# Fitting a nanobody to the helices of an HPt domain

A protein surface that mixes greasy and charged side chains poses a double problem: a binder must cover the hydrocarbon while leaving nearby charges with water or a polar partner. The site here, on an HPt domain-containing protein from Piscirickettsiaceae, is such a surface, with leucines, prolines and alanines set among glutamates on its helices. The binder is a nanobody. Every structure and every effect on binding described here comes from computation, not from experiment.

Target sequence: MTHPTLEKPTLDELFELLDGDLDAILTPFLEQLPKLINDILLGMEAQQAAAVFHAAHTLKSSAANIGGLQLSETSRQIEALGKADELDQVAPLLPQLEKQAADLEQAISDYMANR

Starting nanobody: EVQLVESGGGLVQAGGSLRLFCAASGFTFSYYRMAWLRQAPGKRREWVALIRLDGSTEYADSVKDRFTISRDNAKNTVSLQMNSLKPEDTAIYFCARVVLSEVDLWGQGTQVTVSS

Predicted complex (target, then binder):
């Protein structure tokens, strides 16, 4: 099944639960997103499978929590490859990871601007 | 050593052209977005042009159709072709390594001065 960039029903539910204060969830995520991507890249540069695994694990969970299921799925694949010490198979996923992260960042920004 | 080194700045008359170059070293260049930003006197640093991993580009409205960013992953370089220069383009131009929308590494900057 192909996921959309951002699951709007997930964000709508969070909006209701937080009494309209989505910034408390979305702003920290937007701040962390480039850092988590960079941690994966630095782990690849250093060939440190554990670093790649840990950053991908965090990104998988953080993205899923706000409805970023495309990015979460790619992060899960990178997490599994890092756990298996298969970093050569992570490298070809990096362009997809970067694009999905950029698309999610834009979709969140659009959602926040139009609510 | 991880670094970005800009070159190609200078003085040019309005309507002229310049080409800026940025040499990257010490990291896997193809993993990152690359960008040019600029800072004019008395103003905040602003995005000028961005080039993504797949080669797609984005430009500030003020430079669109006049500036062209390009990258050469084999040579670890990014360049900015600047045509039809205006006095308003006078600024220090910075090469930047970018992760998503965040600058991760700055060059030292190169001065571009456009006279009337």
């Amino acid at each position: 099944m192909t996921h959309p960039t951002l699951e709007k029903p997930t964000l709508d539910e969070l909006f209701e639960l937080l009494d309209g204060d989505l910034d408390a969830i979305l702003t920290p995520f937007l701040e962390q997103l480039p850092k988590l991507i960079n941690d994966i890249l630095l782990g690849m540069e250093a060939q440190q499978a554990a670093a790649v695994f840990h950053a991908a694990h965090t990104l998988k969970s953080s993205a899923a929590n706000i409805g970023g299921l495309q990015l979460s799925e790619t992060s899960r694949q990178i997490e599994a490859l890092g756990k298996a010490d298969e970093l050569d198979q992570v490298a070809p996923l990096l362009p997809q990871l970067e694009k999905q992260a950029a698309d999610l960042e834009q979709a969140i920004s659009d959602y926040m601007a139009n609510r | 050593e991880v670094q970005l080194v800009e070159s190609g700045g200078g003085l040019v008359q309005a309507g002229g052209s310049l080409r800026l170059f940025c040499a990257a070293s010490g990291f896997t260049f193809s993993y990152y977005r690359m960008a040019w930003l600029r800072q004019a006197p008395g103003k905040r640093r602003e995005w000028v042009a961005l080039i993504r991993l797949d080669g797609s580009t984005e430009y500030a409205d003020s430079v669109k159709d006049r500036f062209t960013i390009s990258r050469d992953n084999a040579k670890n370089t990014v360049s900015l072709q600047m045509n039809s220069l205006k006095p308003e383009d006078t600024a220090i131009y910075f090469c930047a390594r970018v992760v998503l929308s965040e600058v991760d590494l700055w060059g030292q900057g190169t001065q571009v001065t456009v006279s009337s």

Residues are numbered sequentially along each chain, without an antibody numbering scheme, and mutations are always in the binder.

In the starting model, the binder's CDR1 loop sets T28, Y31 and Y32 around target L41 and E45, while binder R33 and CDR2's L53 meet target E98. In CDR3, V99 and L100 cover the nonpolar patch around target P34, and S101 and D104 hydrogen-bond to target E105 and N38, respectively.

## Y31→S/Y32→Q

Y31→S/Y32→Q ranks far worse than the starting design. Binder Y31 lies against target L41, E45 and L94, and binder Y32 also covers L41. Smaller polar side chains probably leave those leucines bare, though the variant cannot be docked reliably enough to tell.

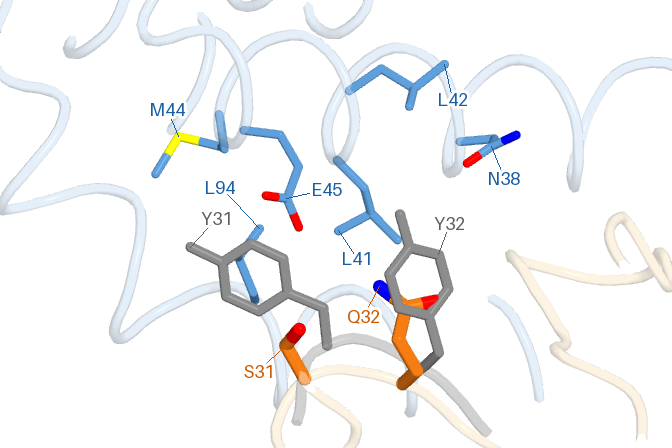
Y31→S/Y32→Q laid onto the earlier pose near target L41, E45 and L94, with old side chains gray, new ones orange and target residues blue. The close-ups each come from a single predicted structure, whose polar contacts are dashed; the description keeps to bonds found in a majority of the models.

## S101→R/D104→E

The predicted effect of S101→R/D104→E is positive. Where serine made a hydrogen bond to target E105, arginine rests against it and forms a salt bridge. The longer glutamate keeps the hydrogen bond to target N38 and adds side-chain contact. Around target E45, binder Y32 gains a hydrogen bond as T28 loses one. Extra reach may help at either CDR3 position, and both mutations carry forward in the new best design so far.

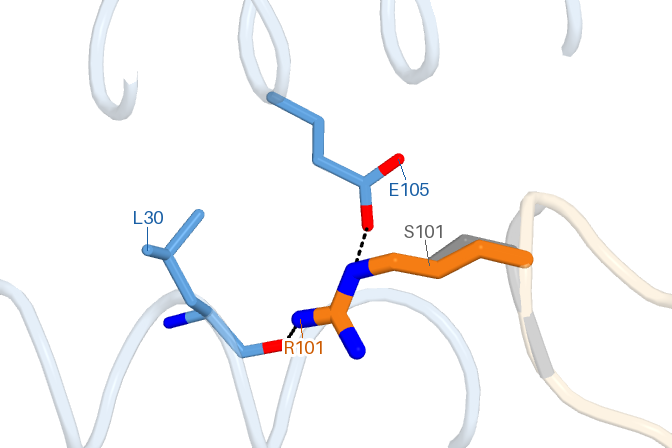
S101→R beside target L30 and E105.

## Y31→F/L53→S

With Y31→F/L53→S, the nanobody is much less likely to bind, by the model. The tyrosine, which touches target L41, M44, E45 and L94, loses its hydroxyl, and the CDR2 leucine against target E98 becomes small and polar. No dependable pose emerges to show which change matters.

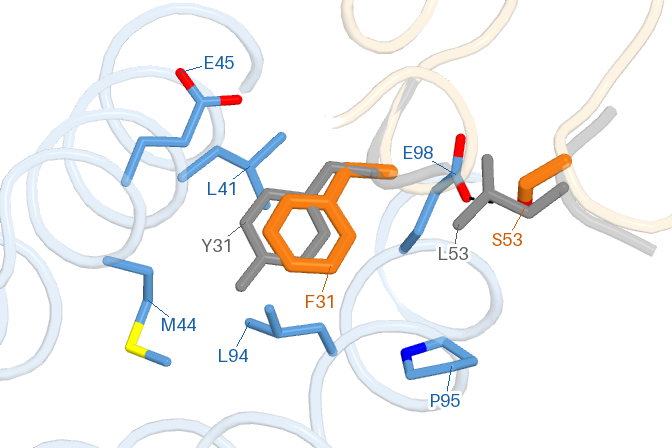
Y31→F/L53→S with target L41, E45, L94 and E98.

## S30→E/Y31→F

S30→E/Y31→F ranks worse. Neither serine nor glutamate at binder position 30 holds a lasting contact. The new phenylalanine touches target L94 and P95 but gives up L41, M44 and E45, and binder T28 loses its backbone hydrogen bond to E45. CDR1 appears to slip, perhaps because an added negative charge is unwelcome near an acidic surface.

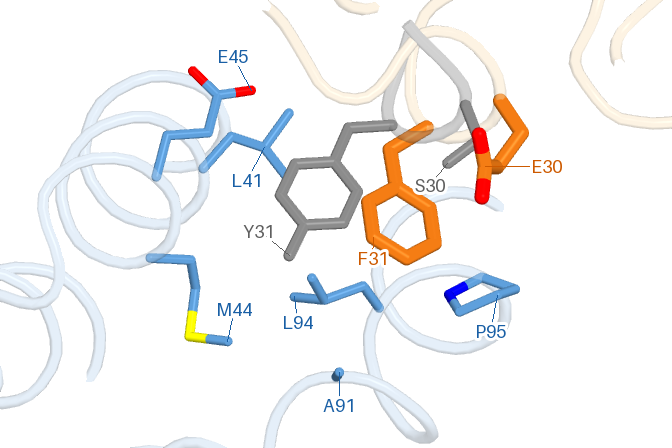
S30→E/Y31→F near target E45, L94 and P95.

## T28→I/L53→R

T28→I/L53→R is predicted to be very harmful. Binder T28 sits against target E45 and bonds to it through the backbone, and isoleucine puts pure hydrocarbon beside that charge. Arginine at 53 could in principle pair with target E98, but binder R33 already does. The pose is too uncertain to check either idea.

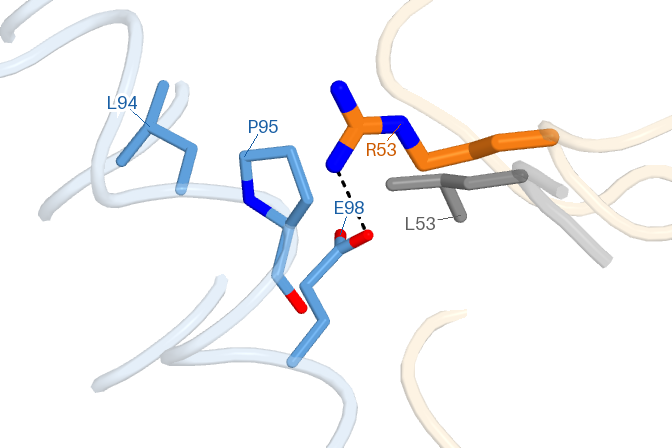
L53→R beside target L94, P95 and E98.

## Y32→R/L100→V

For Y32→R/L100→V, the predicted effect is negative. The arginine stays on target L41, forms a salt bridge with E45 and hydrogen-bonds to N38. The shorter valine gains target I37 but loses L33. Binder Y31 also leaves target L41, so the new polar bonds may not repay the lost cover of nonpolar surface.

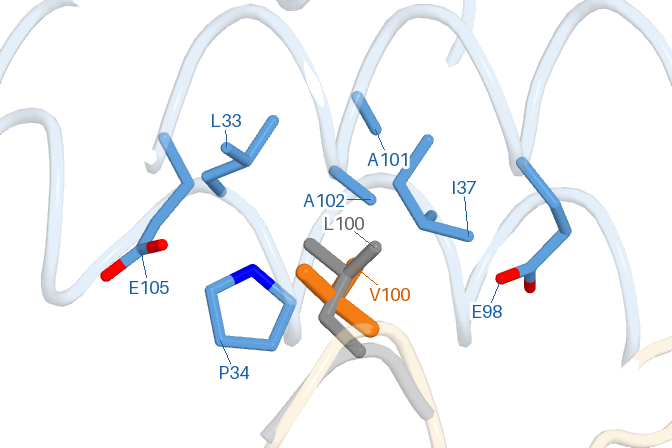
L100→V among target L33, P34, I37, A101 and A102.

## F27→L/Y31→F/L100→Y

The variant F27→L/Y31→F/L100→Y ranks far worse. Binder F27 only grazes target E45, and position 31 keeps a ring, but tyrosine brings bulk and a hydroxyl to the leucine's seat on target L33, P34, A101 and A102. That mismatch is a plausible cause, unconfirmed because the complex has no trustworthy pose.

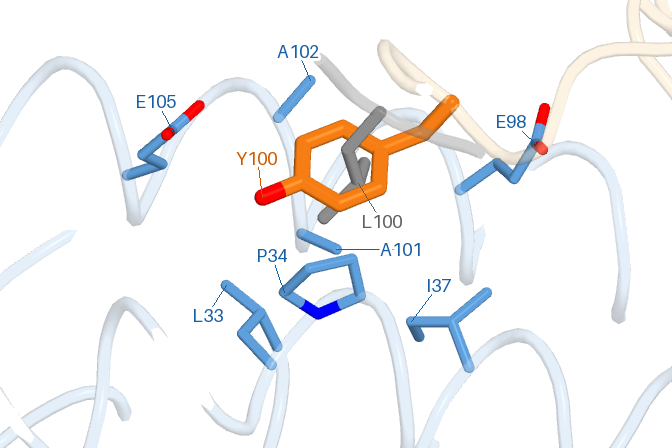
L100→Y near target L33, P34, A101 and A102.

## Y32→R/L100→F

Y32→R/L100→F makes binding much less likely, by the model. The arginine repeats its earlier contacts, while phenylalanine keeps the leucine's partners and adds target I37 and E105. At the far end of the site, binder T28 loses its backbone bond to target E45. Since Y32→R costs less when paired with valine, phenylalanine seems the poorer fit at 100, despite touching more.

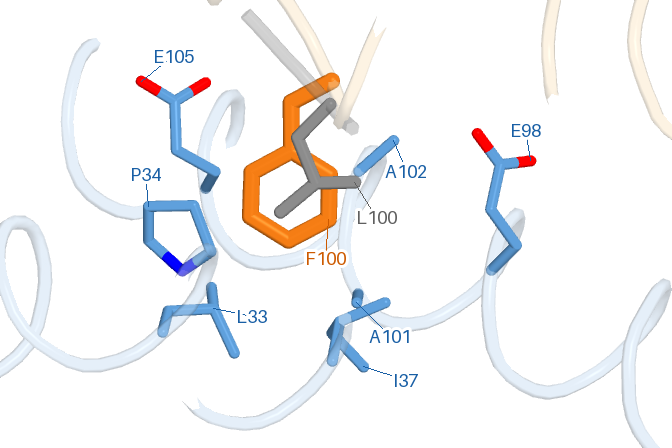
L100→F among target L33, P34, I37, A102 and E105.

## T28→F/L53→F/V99→I

A large predicted loss follows T28→F/L53→F/V99→I. Rings replace the binder side chains next to target E45 and E98, and the valine on target P34, I37 and N38 grows by a carbon. Crowding is possible at each place, but the model settles on no clear arrangement.

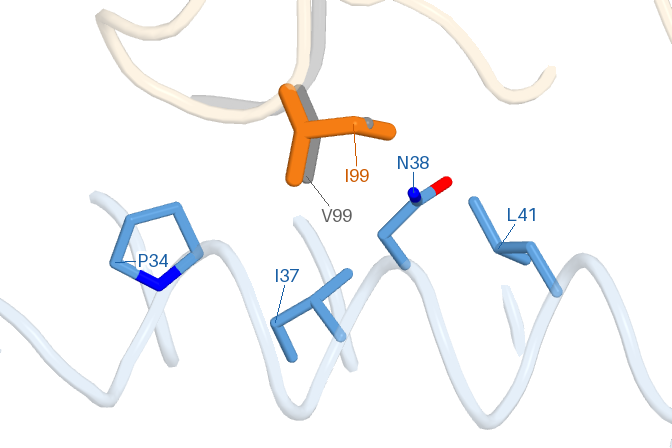
V99→I beside target P34, I37, N38 and L41.

## T28→R/L53→R

T28→R/L53→R ranks far below the best design so far. Both positions face target glutamates, E45 and E98, so arginines look attractive, yet the docking becomes unreliable. Opposite charges pair well only if the side chains fit, and these may be too long for such close contacts.

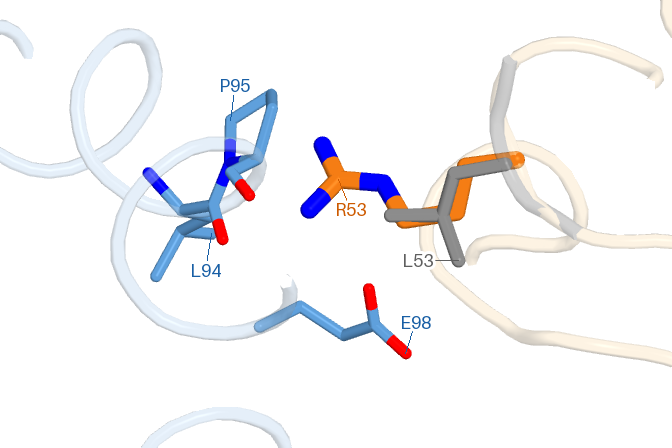
L53→R laid onto the earlier pose near target L94, P95 and E98.

## F27→I/L100→F

The predicted effect of F27→I/L100→F is strongly negative. Binder position 27 remains marginal to target E45, while the ring at 100 adds target E105 to the leucine's contacts. Binder R97 gains a salt bridge to target E45, but binder E104 loses its hydrogen bond to target N38. These shifts do not readily explain so large a drop.

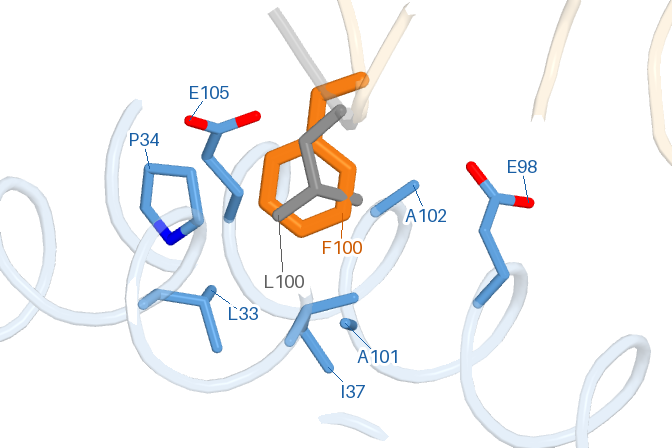
L100→F near target L33, P34, A102 and E105.

## L100→F/E104→S

L100→F/E104→S is also predicted to be very harmful. Phenylalanine again extends to target E105, and the short serine loses hold of target N38. In CDR1, Y31 comes away from target L41 and Y32 no longer rests on target E45. The ring may be shifting the whole binder, although it is never tested alone.

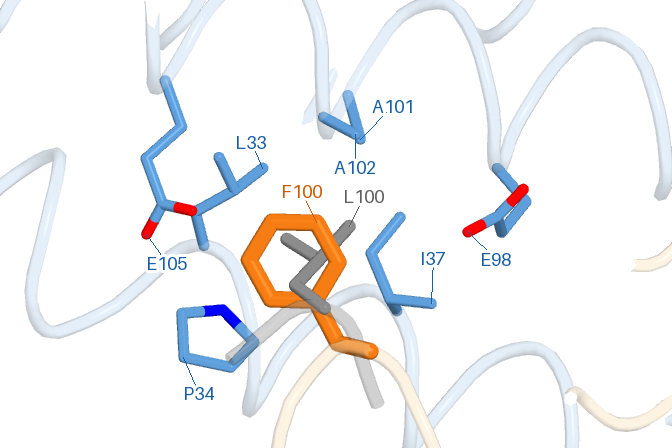
L100→F with target L33, P34, A101 and E105.

## R33→A/L53→S

R33→A/L53→S ranks better. Alanine gives up the salt bridge to target E98, but serine hydrogen-bonds to that glutamate through both side chain and backbone, where leucine merely leaned on it. Binder R52 now lies against target E98 and A102, and binder T28 regains a hydrogen bond to target E45, although binder Y31 leaves target L41.

L53→S appeared earlier in a much poorer variant that retained R33, so shrinking both residues may be what lets CDR2 settle closer. Both mutations are kept in the best design so far.

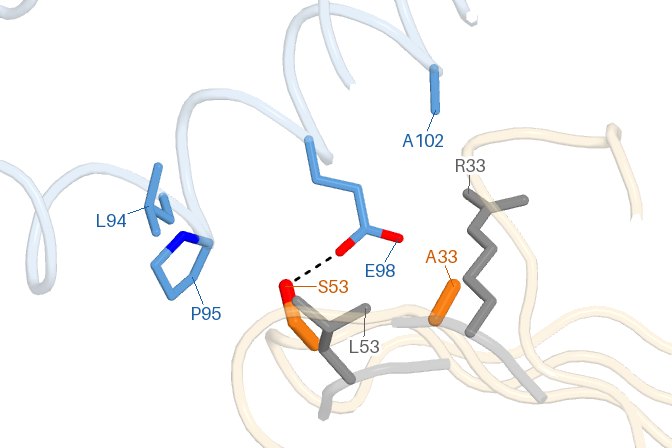
R33→A/L53→S around target L94, P95, E98 and A102.

## Y31→A/R52→Y/L100→W

By the model, Y31→A/R52→Y/L100→W is far less likely to bind. It removes the ring from target M44, E45 and L94, replaces the arginine lying along target E98, K99 and A102, and puts the largest side chain at binder position 100. With all three loops altered and no credible pose, the causes cannot be separated.

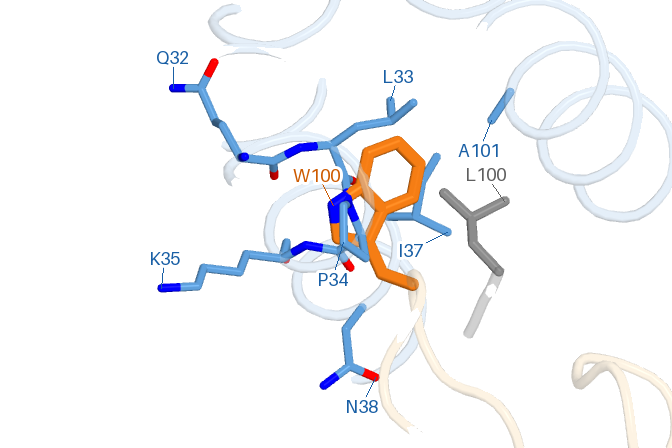
L100→W laid onto the earlier pose near target L33, P34, I37 and A101.

## L100→N/E102→W

L100→N/E102→W ranks much worse. Asparagine is close to leucine in size, but its amide would find few hydrogen-bond partners on target L33, P34, A101 and A102. Tryptophan adds bulk where the binder's glutamate touches target P34. Either could explain why the model cannot place the binder with confidence.

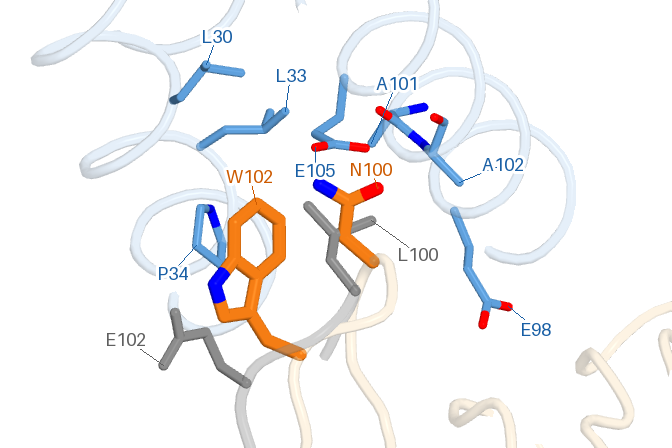
L100→N/E102→W near target L33, P34, A101 and A102.

## D54→K/S56→H/E102→Y

D54→K/S56→H/E102→Y has a strongly negative predicted effect. Binder D54 rests against target K99, so lysine would replace an opposite charge with a like one. Binder S56 only brushes that lysine, and position 102 again brings a large ring to target P34. Repulsion is a reasonable suspect, but the pose is unresolved.

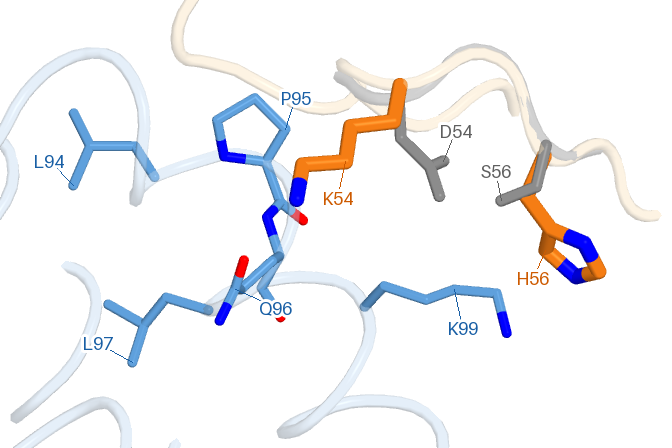
D54→K/S56→H laid onto the earlier pose near target P95, Q96 and K99.

## Y31→W/L100→T

The model ranks Y31→W/L100→T far worse. Tryptophan enlarges the ring against target M44, E45 and L94, while threonine offers the patch around target L33 a shorter, partly polar side chain. One may overfill its place and the other underfill it, though no reliable pose shows this.

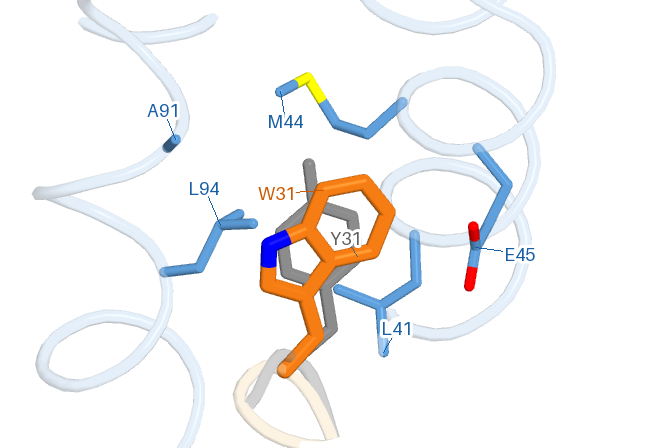
Y31→W laid onto the earlier pose near target M44, E45 and L94.

## Y31→F/E102→V/E104→T

Y31→F/E102→V/E104→T is predicted to be helpful. Phenylalanine keeps the tyrosine's contacts with target M44, E45 and L94, and valine takes over the glutamate's contact with target P34. Binder position 104 only skims target N38, before and after.

Since these contacts hold steady, they do not explain the gain. Valine may suit proline's nonpolar ring, and shedding two negative charges may help against an acidic target. The earlier losses involving Y31→F evidently depend on context. All three mutations are retained.

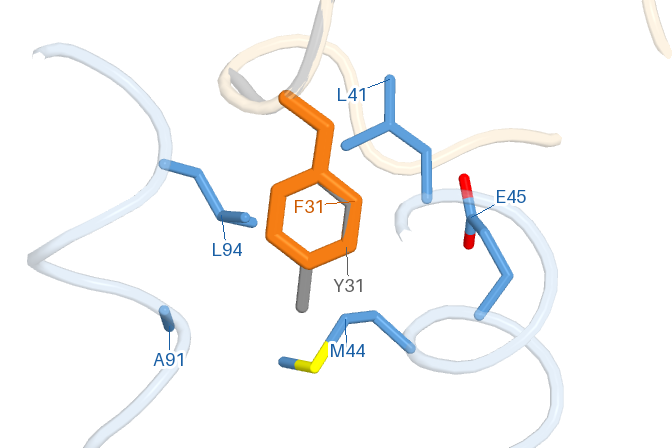
Y31→F beside target M44, E45 and L94.

## The resulting design

This last variant is the best overall. It carries Y31→F/R33→A/L53→S/S101→R/E102→V/D104→T relative to the start, ranks far better and has a confidently predicted interface.

Final nanobody: EVQLVESGGGLVQAGGSLRLFCAASGFTFSFYAMAWLRQAPGKRREWVALIRSDGSTEYADSVKDRFTISRDNAKNTVSLQMNSLKPEDTAIYFCARVVLRVVTLWGQGTQVTVSS

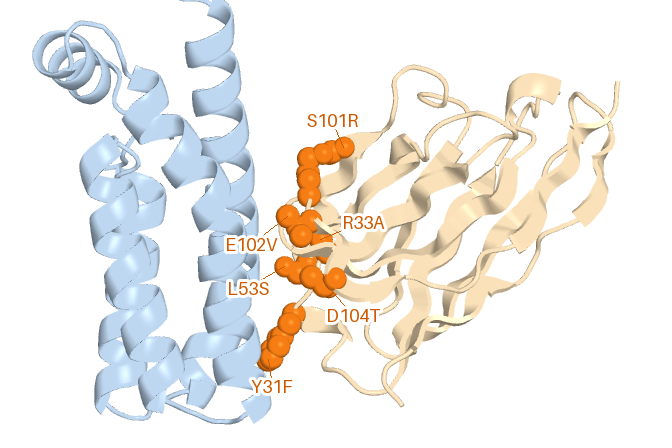
The whole final complex, with the target pale blue, the binder pale orange and side chains that differ from the start as orange spheres.

## What this target wants from a binder

The predictions favor medium-sized aliphatic side chains on the patch around target L33, P34, I37, A101 and A102, supplied by binder V99, L100 and V102. Every variant replacing L100 ranks worse, whether the substitute is smaller, polar or aromatic, though each carries other mutations too.

Over target L41, M44 and L94, the favored designs keep six-membered rings at binder positions 31 and 32. Beside the target's glutamates they use small hydrogen-bonding residues, T28 for E45 and S53 for E98, with alanine at binder position 33 apparently leaving room. Binder R52, D54 and S56 complete the contact around target K99, although R52 sits close to that like charge. Binder R101 is retained, but its salt bridge to target E105 is not among the final model's steady contacts.

The predictions argue against bulky residues at binder positions 28 and 53, large rings at 100 and 102, and a positive charge at 54. Above all, they discourage adding a salt bridge or extra contact at the expense of the fit across the rest of the site.